Mutants of a minibinder against a Photorhabdus plasmid stabilization system protein

The target was a plasmid stabilization system protein from Photorhabdus.

Target sequence: MIYKVQVAETAYQTLSIIEDYKVYTMGLEAAQNLVDDLLIESSRLIGENPLAYGYSSMLLDKGIQFHQWFSKDRQFRAIYDVVGGEIQILAYASTNQDLITLLYQLLIIH

Starting sequence of the 72-residue minibinder: SSERARKVLAEILNDPEKLVSLKFFYKRIKRAERELGKDGKDYKELISIMANDFNVTDKEAEMIVEMYSGLQ

The two are predicted to dock like this:
Amino acid sequence: MIYKVQVAETAYQTLSIIEDYKVYTMGLEAAQNLVDDLLIESSRLIGENPLAYGYSSMLLDKGIQFHQWFSKDRQFRAIYDVVGGEIQILAYASTNQDLITLLYQLLIIH
Amino acid sequence: SSERARKVLAEILNDPEKLVSLKFFYKRIKRAERELGKDGKDYKELISIMANDFNVTDKEAEMIVEMYSGLQ
Repeated sequence: MIYKVQVAETAYQTLSIIEDYKVYTMGLEAAQNLVDDLLIESSRLIGENPLAYGYSSMLLDKGIQFHQWFSKDRQFRAIYDVVGGEIQILAYASTNQDLITLLYQLLIIH
Repeated sequence: SSERARKVLAEILNDPEKLVSLKFFYKRIKRAERELGKDGKDYKELISIMANDFNVTDKEAEMIVEMYSGLQ
């Protein structure tokens, strides 16, 4: 079964941020392709099996039950929530990025 | 339907946050179309993601993209 995946405005903001800083290291076309691939692959794989990817332990330690999906090269992750059989991708981040700070800045957590 | 697509586009144009999302999809969908056409995998996947996000059918999402293209 394939579940409906919604991508929040905050997630689009983080994809744009990733694209913007990657332009400087890989050029515009490669950065755009990276972001497109992140969006397409995360949406497809999470939609195919939203429970295949575990919670972020960092967020779970703070009582926040968000899942994380890692890109194949493990350089990026998508943070998503599953509520009532619906999936919402909330943010993308590099694997090394401070996830707690990012989610506070996006007003996703308090 | 064409009528549903027009209604949804009007709602998007009046909602700054939804408009940000539409501009994000428009840029990428038009680029995917130019590179590999509407039969290309990336075009179809981006349309599907957009359609899910705006609660419309894939056909309606395509209509929204084309109508928005005419406004640019």

All structures and binding outcomes described here were computed, and none was measured.

The first mutant changed E to S at position 45, in helix 3 of the binder, and predicted affinity fell sharply. E45 had rested against the target's I40. Shortening it may have removed useful packing, but the mutant could not be placed reliably on the target, so the cause was uncertain. The starting design remained the current lead.

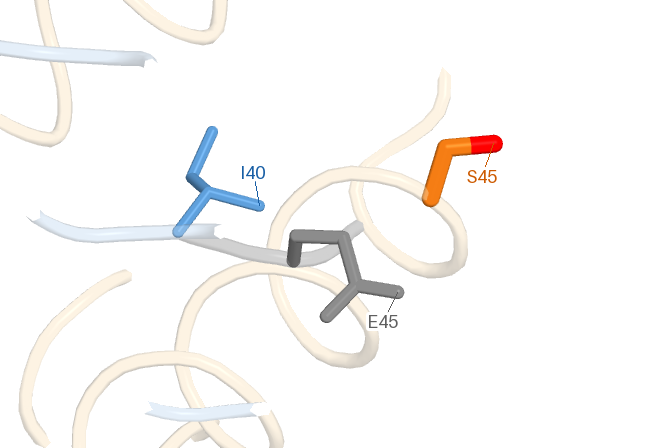
E to S at position 45 near target I40, overlaid on the earlier design's pose, with the old side chain gray, the new one orange and the target's residues blue. Here and below, any dashes link polar atoms that lie close in one sampled model; the description keeps to bonds found in a majority of the models.

D to E at position 53, also in helix 3, was predicted to weaken binding and was dropped. D53 had hydrogen bonded to the target's Y12 and to the backbone of its V7. Such bonds are sensitive to distance and angle, so an extra methylene could have pushed the carboxylate out of register, although there was no trustworthy model of the mutant complex to confirm this.

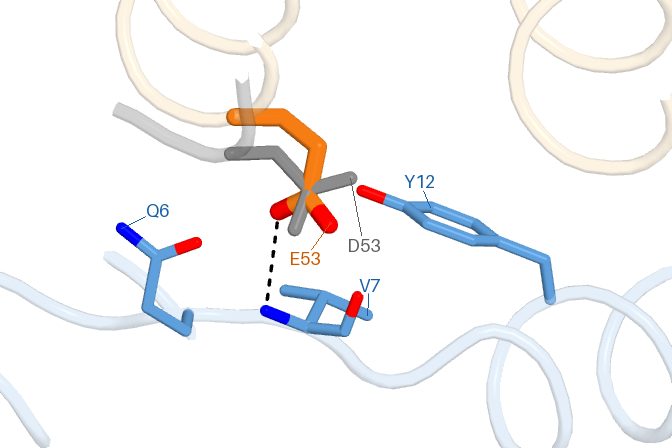
D to E at position 53, with target Q6, V7 and Y12.

With D to K at position 42, in the same helix, predicted affinity rose greatly. The aspartate had only grazed the target's I40. The lysine lay along target D36, formed a salt bridge with it and hydrogen bonded to target N33, while the binder's R28 gained a hydrogen bond to the backbone of target Q32. Exchanging a short acid for a long, positive side chain probably suited this acidic stretch of target helix. The mutant became the current lead.

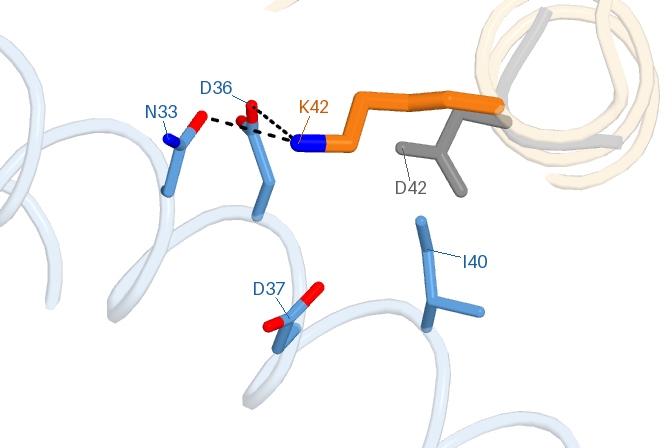
D to K at position 42, with target N33, D36, D37 and I40.

A mutant carrying F to W at position 24, in helix 2, was predicted to bind more weakly and was set aside. Either ring contacted the hydrophobic patch formed by the target's Y12, L15, V35 and L39. With tryptophan, however, binder K27 lost its salt bridge to target E19, and binder R28 came away from target V35. The larger ring seemed to disturb its neighbors without reaching any new partner.

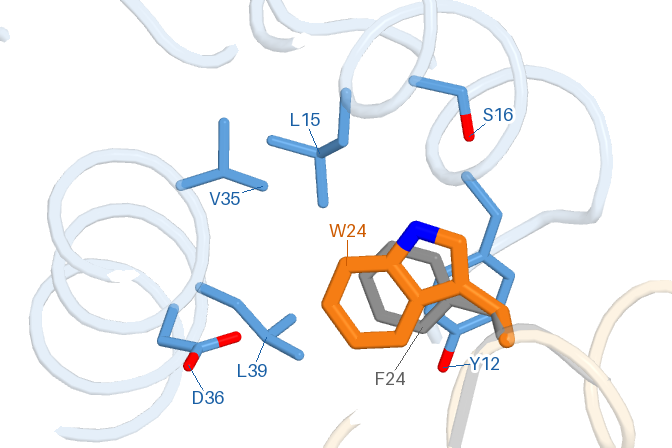
F to W at position 24, with target residues including Y12, L15, V35 and L39.

The next mutant combined G to S at position 40, in a binder loop, with E to S at position 45, and the calculation favored it. Position 40 had no lasting contact with the target before or after, and S45 sat against target I40 as the glutamate had, so the contacts did not explain the gain. S45 alone had been strongly disfavored in the starting design. Its effect may have depended on the binder's K42 or S40, but neither new serine could be credited separately. Both were carried into the current lead.

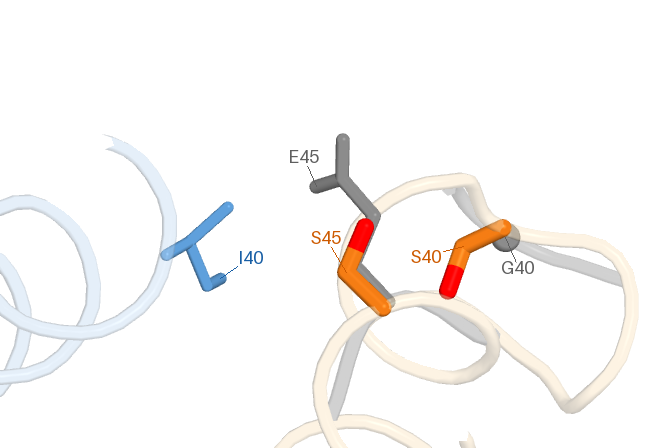
G to S at position 40 and E to S at position 45, with target I40.

I to Y at position 49, in helix 3, left predicted affinity about where it was. I49 had touched the target's L39, I40 and S43, whereas the tyrosine met D36 and I40, and the binder shifted. Binder E17 and V20 now reached target Q6 and Y12 respectively, binder F25 left Y12, and binder K27 switched its salt bridge from target E19 to D20. Gains and losses apparently balanced, and the current lead kept its isoleucine.

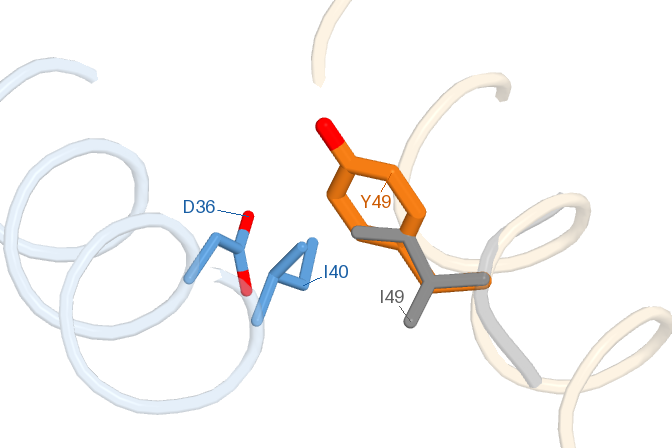
I to Y at position 49, with target D36 and I40 and the old binder overlaid on the new pose.

Changing R to T at position 31, in helix 2, was predicted to be damaging. The arginine had lain against the target's Q32, hydrogen bonded to Q32 and N33, and paired with the charge of D36. Threonine, short and neutral, made no persistent contact with the target, which likely accounted for the loss. R31 stayed.

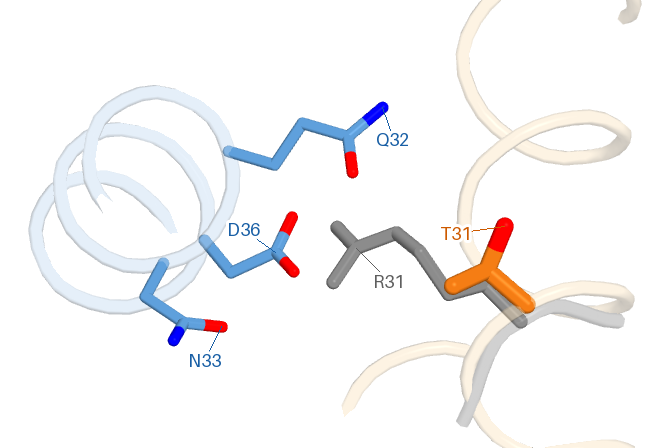
R to T at position 31, with target Q32, N33 and D36.

E to R at position 17, in helix 2, made little difference to predicted binding. E17 had sat close to the like charge of target E9, and the arginine turned that into a salt bridge with side-chain packing. Elsewhere, binder R31 lost its hydrogen bond to target Q32. That may have offset the benefit, or the new charge pair may have been worth little in competition with water. The mutation was not kept.

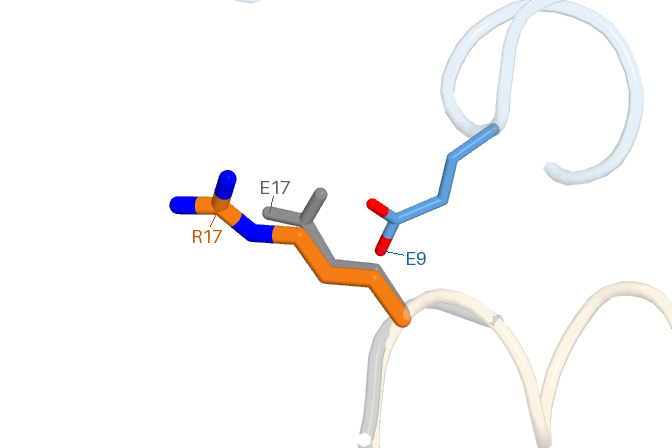
E to R at position 17, with target E9.

R to E at position 28 and R to K at position 31, made together in helix 2, were strongly disfavored by the calculation. R28 had formed salt bridges with the target's E19 and D36, and E28 put a negative charge beside those same acids. K31 still hydrogen bonded to target N33 but lacked the arginine's salt bridge to D36. Binder I49 also left target S43, and new packing by binder V20, F25 and L46 did not compensate. Charge repulsion was a plausible cause, though the mutations' separate costs were unknown. The current lead stood.

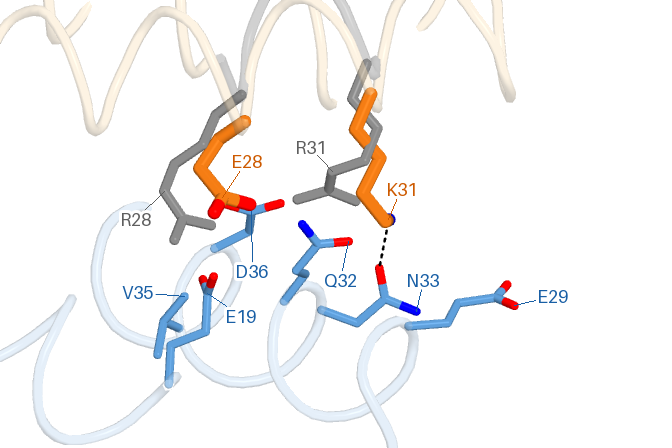
R to E at position 28 and R to K at position 31, with target E19, E29, Q32, N33, V35 and D36.

After I to M at position 49, predicted affinity dropped steeply, and the mutant was discarded. Methionine held on to the target's L39 and I40 but not S43. Tyrosine had given up S43 without penalty, so the more telling changes lay further along the binder: D53 lost its packing and backbone hydrogen bond with target V7, and N55 its hydrogen bond to target K4. The long, flexible side chain may have unsettled that end of the interface, despite new contacts from binder F25 to target L39 and from binder N52 to target V5.

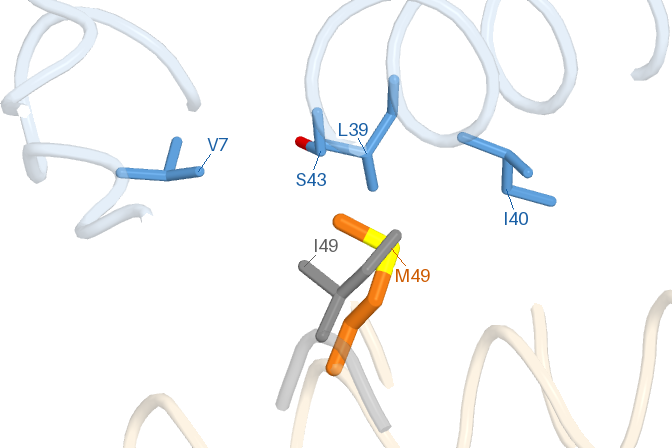
I to M at position 49, with target V7, L39, I40 and S43.

F to L at position 25, in helix 2, was predicted to strengthen binding greatly, and this mutant became the current lead. Leucine leaned on the target's Y12, as phenylalanine had. Binder N52 gained a hydrogen bond to the backbone of target V5, and binder N55 bonded to target Q6. Against that, binder F24 left target L39, K27 lost its salt bridge to target E19, and R31 its hydrogen bond to target Q32. The smaller side chain perhaps let the helices seat more comfortably, but this exchange of contacts did not explain so large a gain.

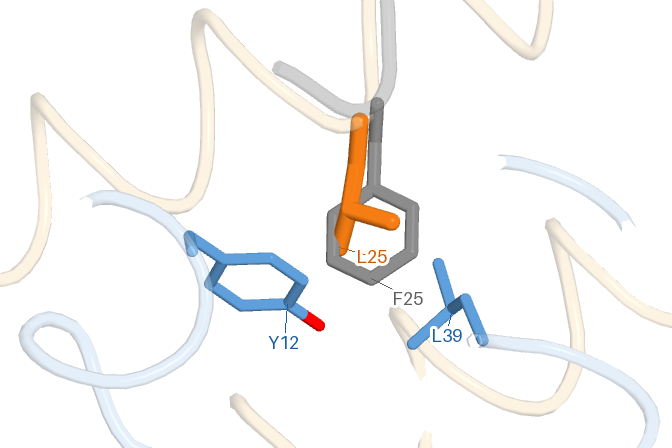
F to L at position 25, with target Y12 and L39.

V to R at position 20, in helix 2, was predicted to be tolerated, without benefit. Valine already touched target E9, and arginine added a salt bridge to that contact. As at position 17, pairing a charge with E9 appeared to be worth little, and the valine was retained.

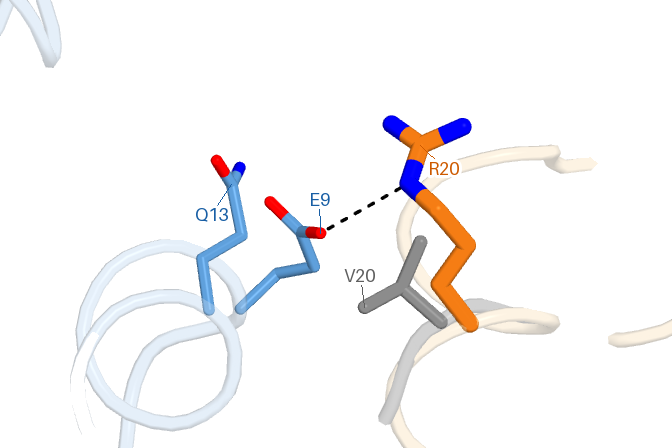
V to R at position 20, with target E9 and Q13.

A mutant with I to V at position 49 and N to S at position 52, both in helix 3, was predicted to bind about as tightly as the current lead. V49 kept target L39 but no longer reached I40 or S43. S52 stayed against target K4 while losing the hydrogen bonds to V5 and Q6, and binder N55 also let go of Q6. Those contacts seemed dispensable, including the ones that had appeared with L25. Neither mutation was adopted.

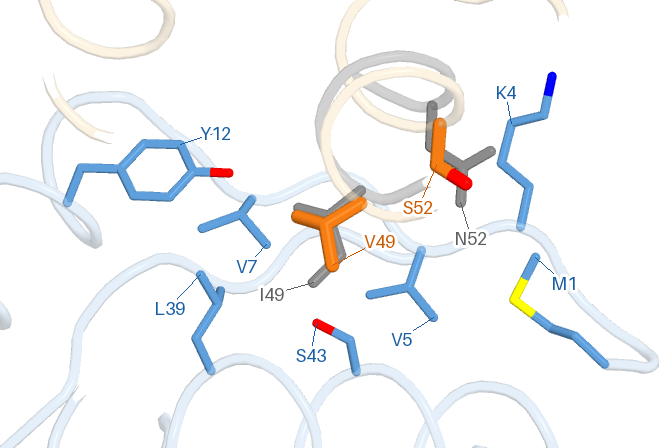
I to V at position 49 and N to S at position 52, with target residues including K4, V5, L39 and S43.

When R to W at position 28 was paired with K to Y at position 42, predicted affinity fell a long way. In the current lead, R28 and K42 converged on target D36 from helices 2 and 3, and R28 also paired with target E19. Bulky, uncharged rings could not supply those salt bridges, which was a likely reason. The mutant had no dependable modelled placement, however, and the loss could not be divided between the mutations. Both were rejected.

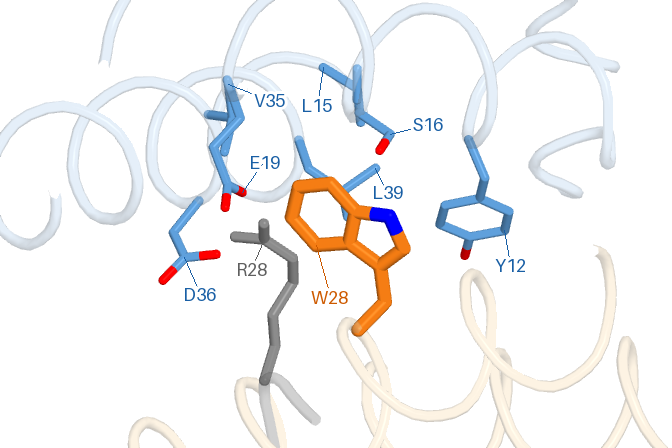
R to W at position 28, with target residues including E19, V35 and D36.

On its own, I to V at position 49 was essentially neutral in the calculation. Valine again touched target L39 and gave up I40 and S43. A smaller beta-branched side chain was apparently enough here, but it offered no advantage, so I49 remained.

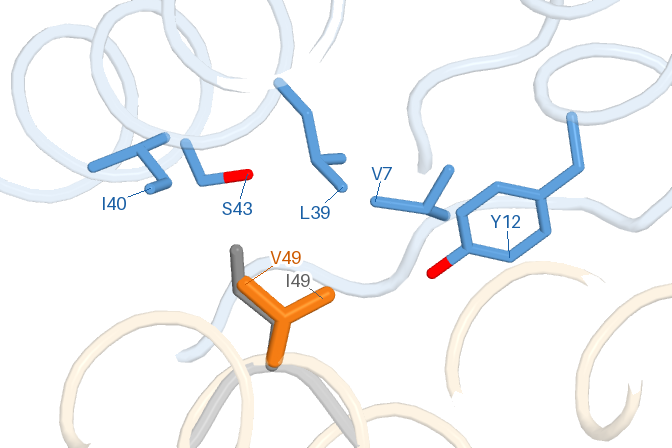
I to V at position 49, with target V7, Y12, L39, I40 and S43.

S to Q at position 21, in helix 2, came with N to G at position 52, and predicted affinity hardly moved. Q21 preserved the serine's contact with target Y12, reached E9 and hydrogen bonded to the backbone of V7. G52 merely brushed the target's K4, V5 and Q6, which the asparagine had engaged, and binder N55 lost its bond to Q6. The mutations may have cancelled, or each may have mattered little. The current lead was unchanged.

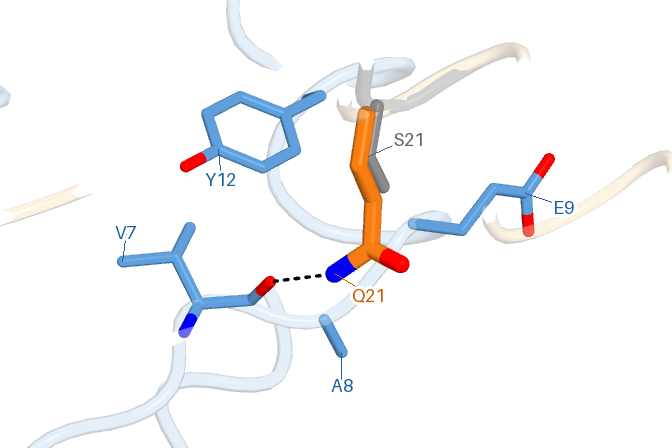
S to Q at position 21, with target V7, A8, E9 and Y12.

N to L at position 55, in the loop after helix 3, was predicted neither to strengthen nor to weaken binding appreciably. N55 had hydrogen bonded to the target's K4 and Q6. Leucine made only glancing contact with Q6, and binder N52 lost its bond to the backbone of target V5. This again suggested that these polar contacts contributed little, and the mutation was not carried forward.

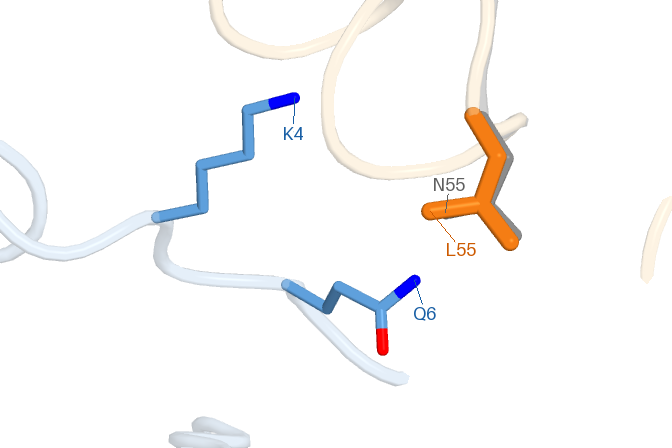
N to L at position 55, with target K4 and Q6.

The best design overall carried F to L at position 25, G to S at position 40, D to K at position 42 and E to S at position 45. It was predicted to bind far more tightly than the start, and its interface was modelled with confidence.

Final sequence: SSERARKVLAEILNDPEKLVSLKFLYKRIKRAERELGKDSKKYKSLISIMANDFNVTDKEAEMIVEMYSGLQ

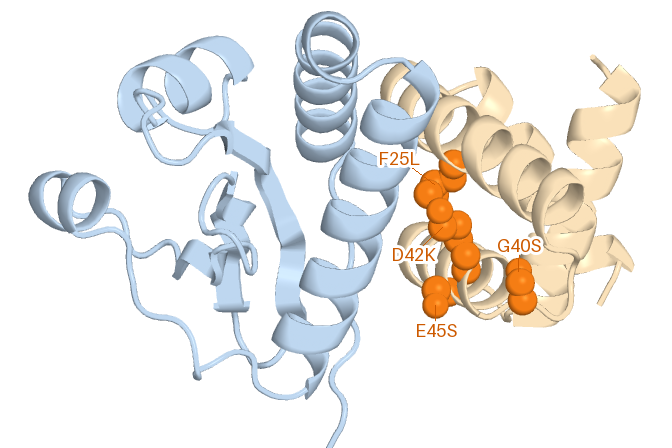
The whole final complex, with the target pale blue, the binder pale orange and the side chains that differ from the start as orange spheres.

Taken together, the predictions favored long, positive side chains facing the target's D36 and nearby E19, Q32 and N33, namely R28, R31 and K42 on the binder. Around the target's Y12 and L15 they favored hydrophobic groups of moderate size, with F preferred to W at binder position 24 and L to F at 25. Binder S45, L46 and I49 covered target I40, although S45 was favored only in a design that also had S40 and K42. Position 49 accepted I or V, or Y with a shifted pose. At position 53, the short aspartate was preferred for meeting the target's Y12 and V7 backbone.

The calculations argued against replacing the basic cluster with acidic, aromatic or short neutral residues, and against tryptophan at binder position 24, methionine at 49 and glutamate at 53. They were largely indifferent to salt bridges with target E9 from positions 17 and 20, and to the hydrogen bonds made by binder positions 52 and 55.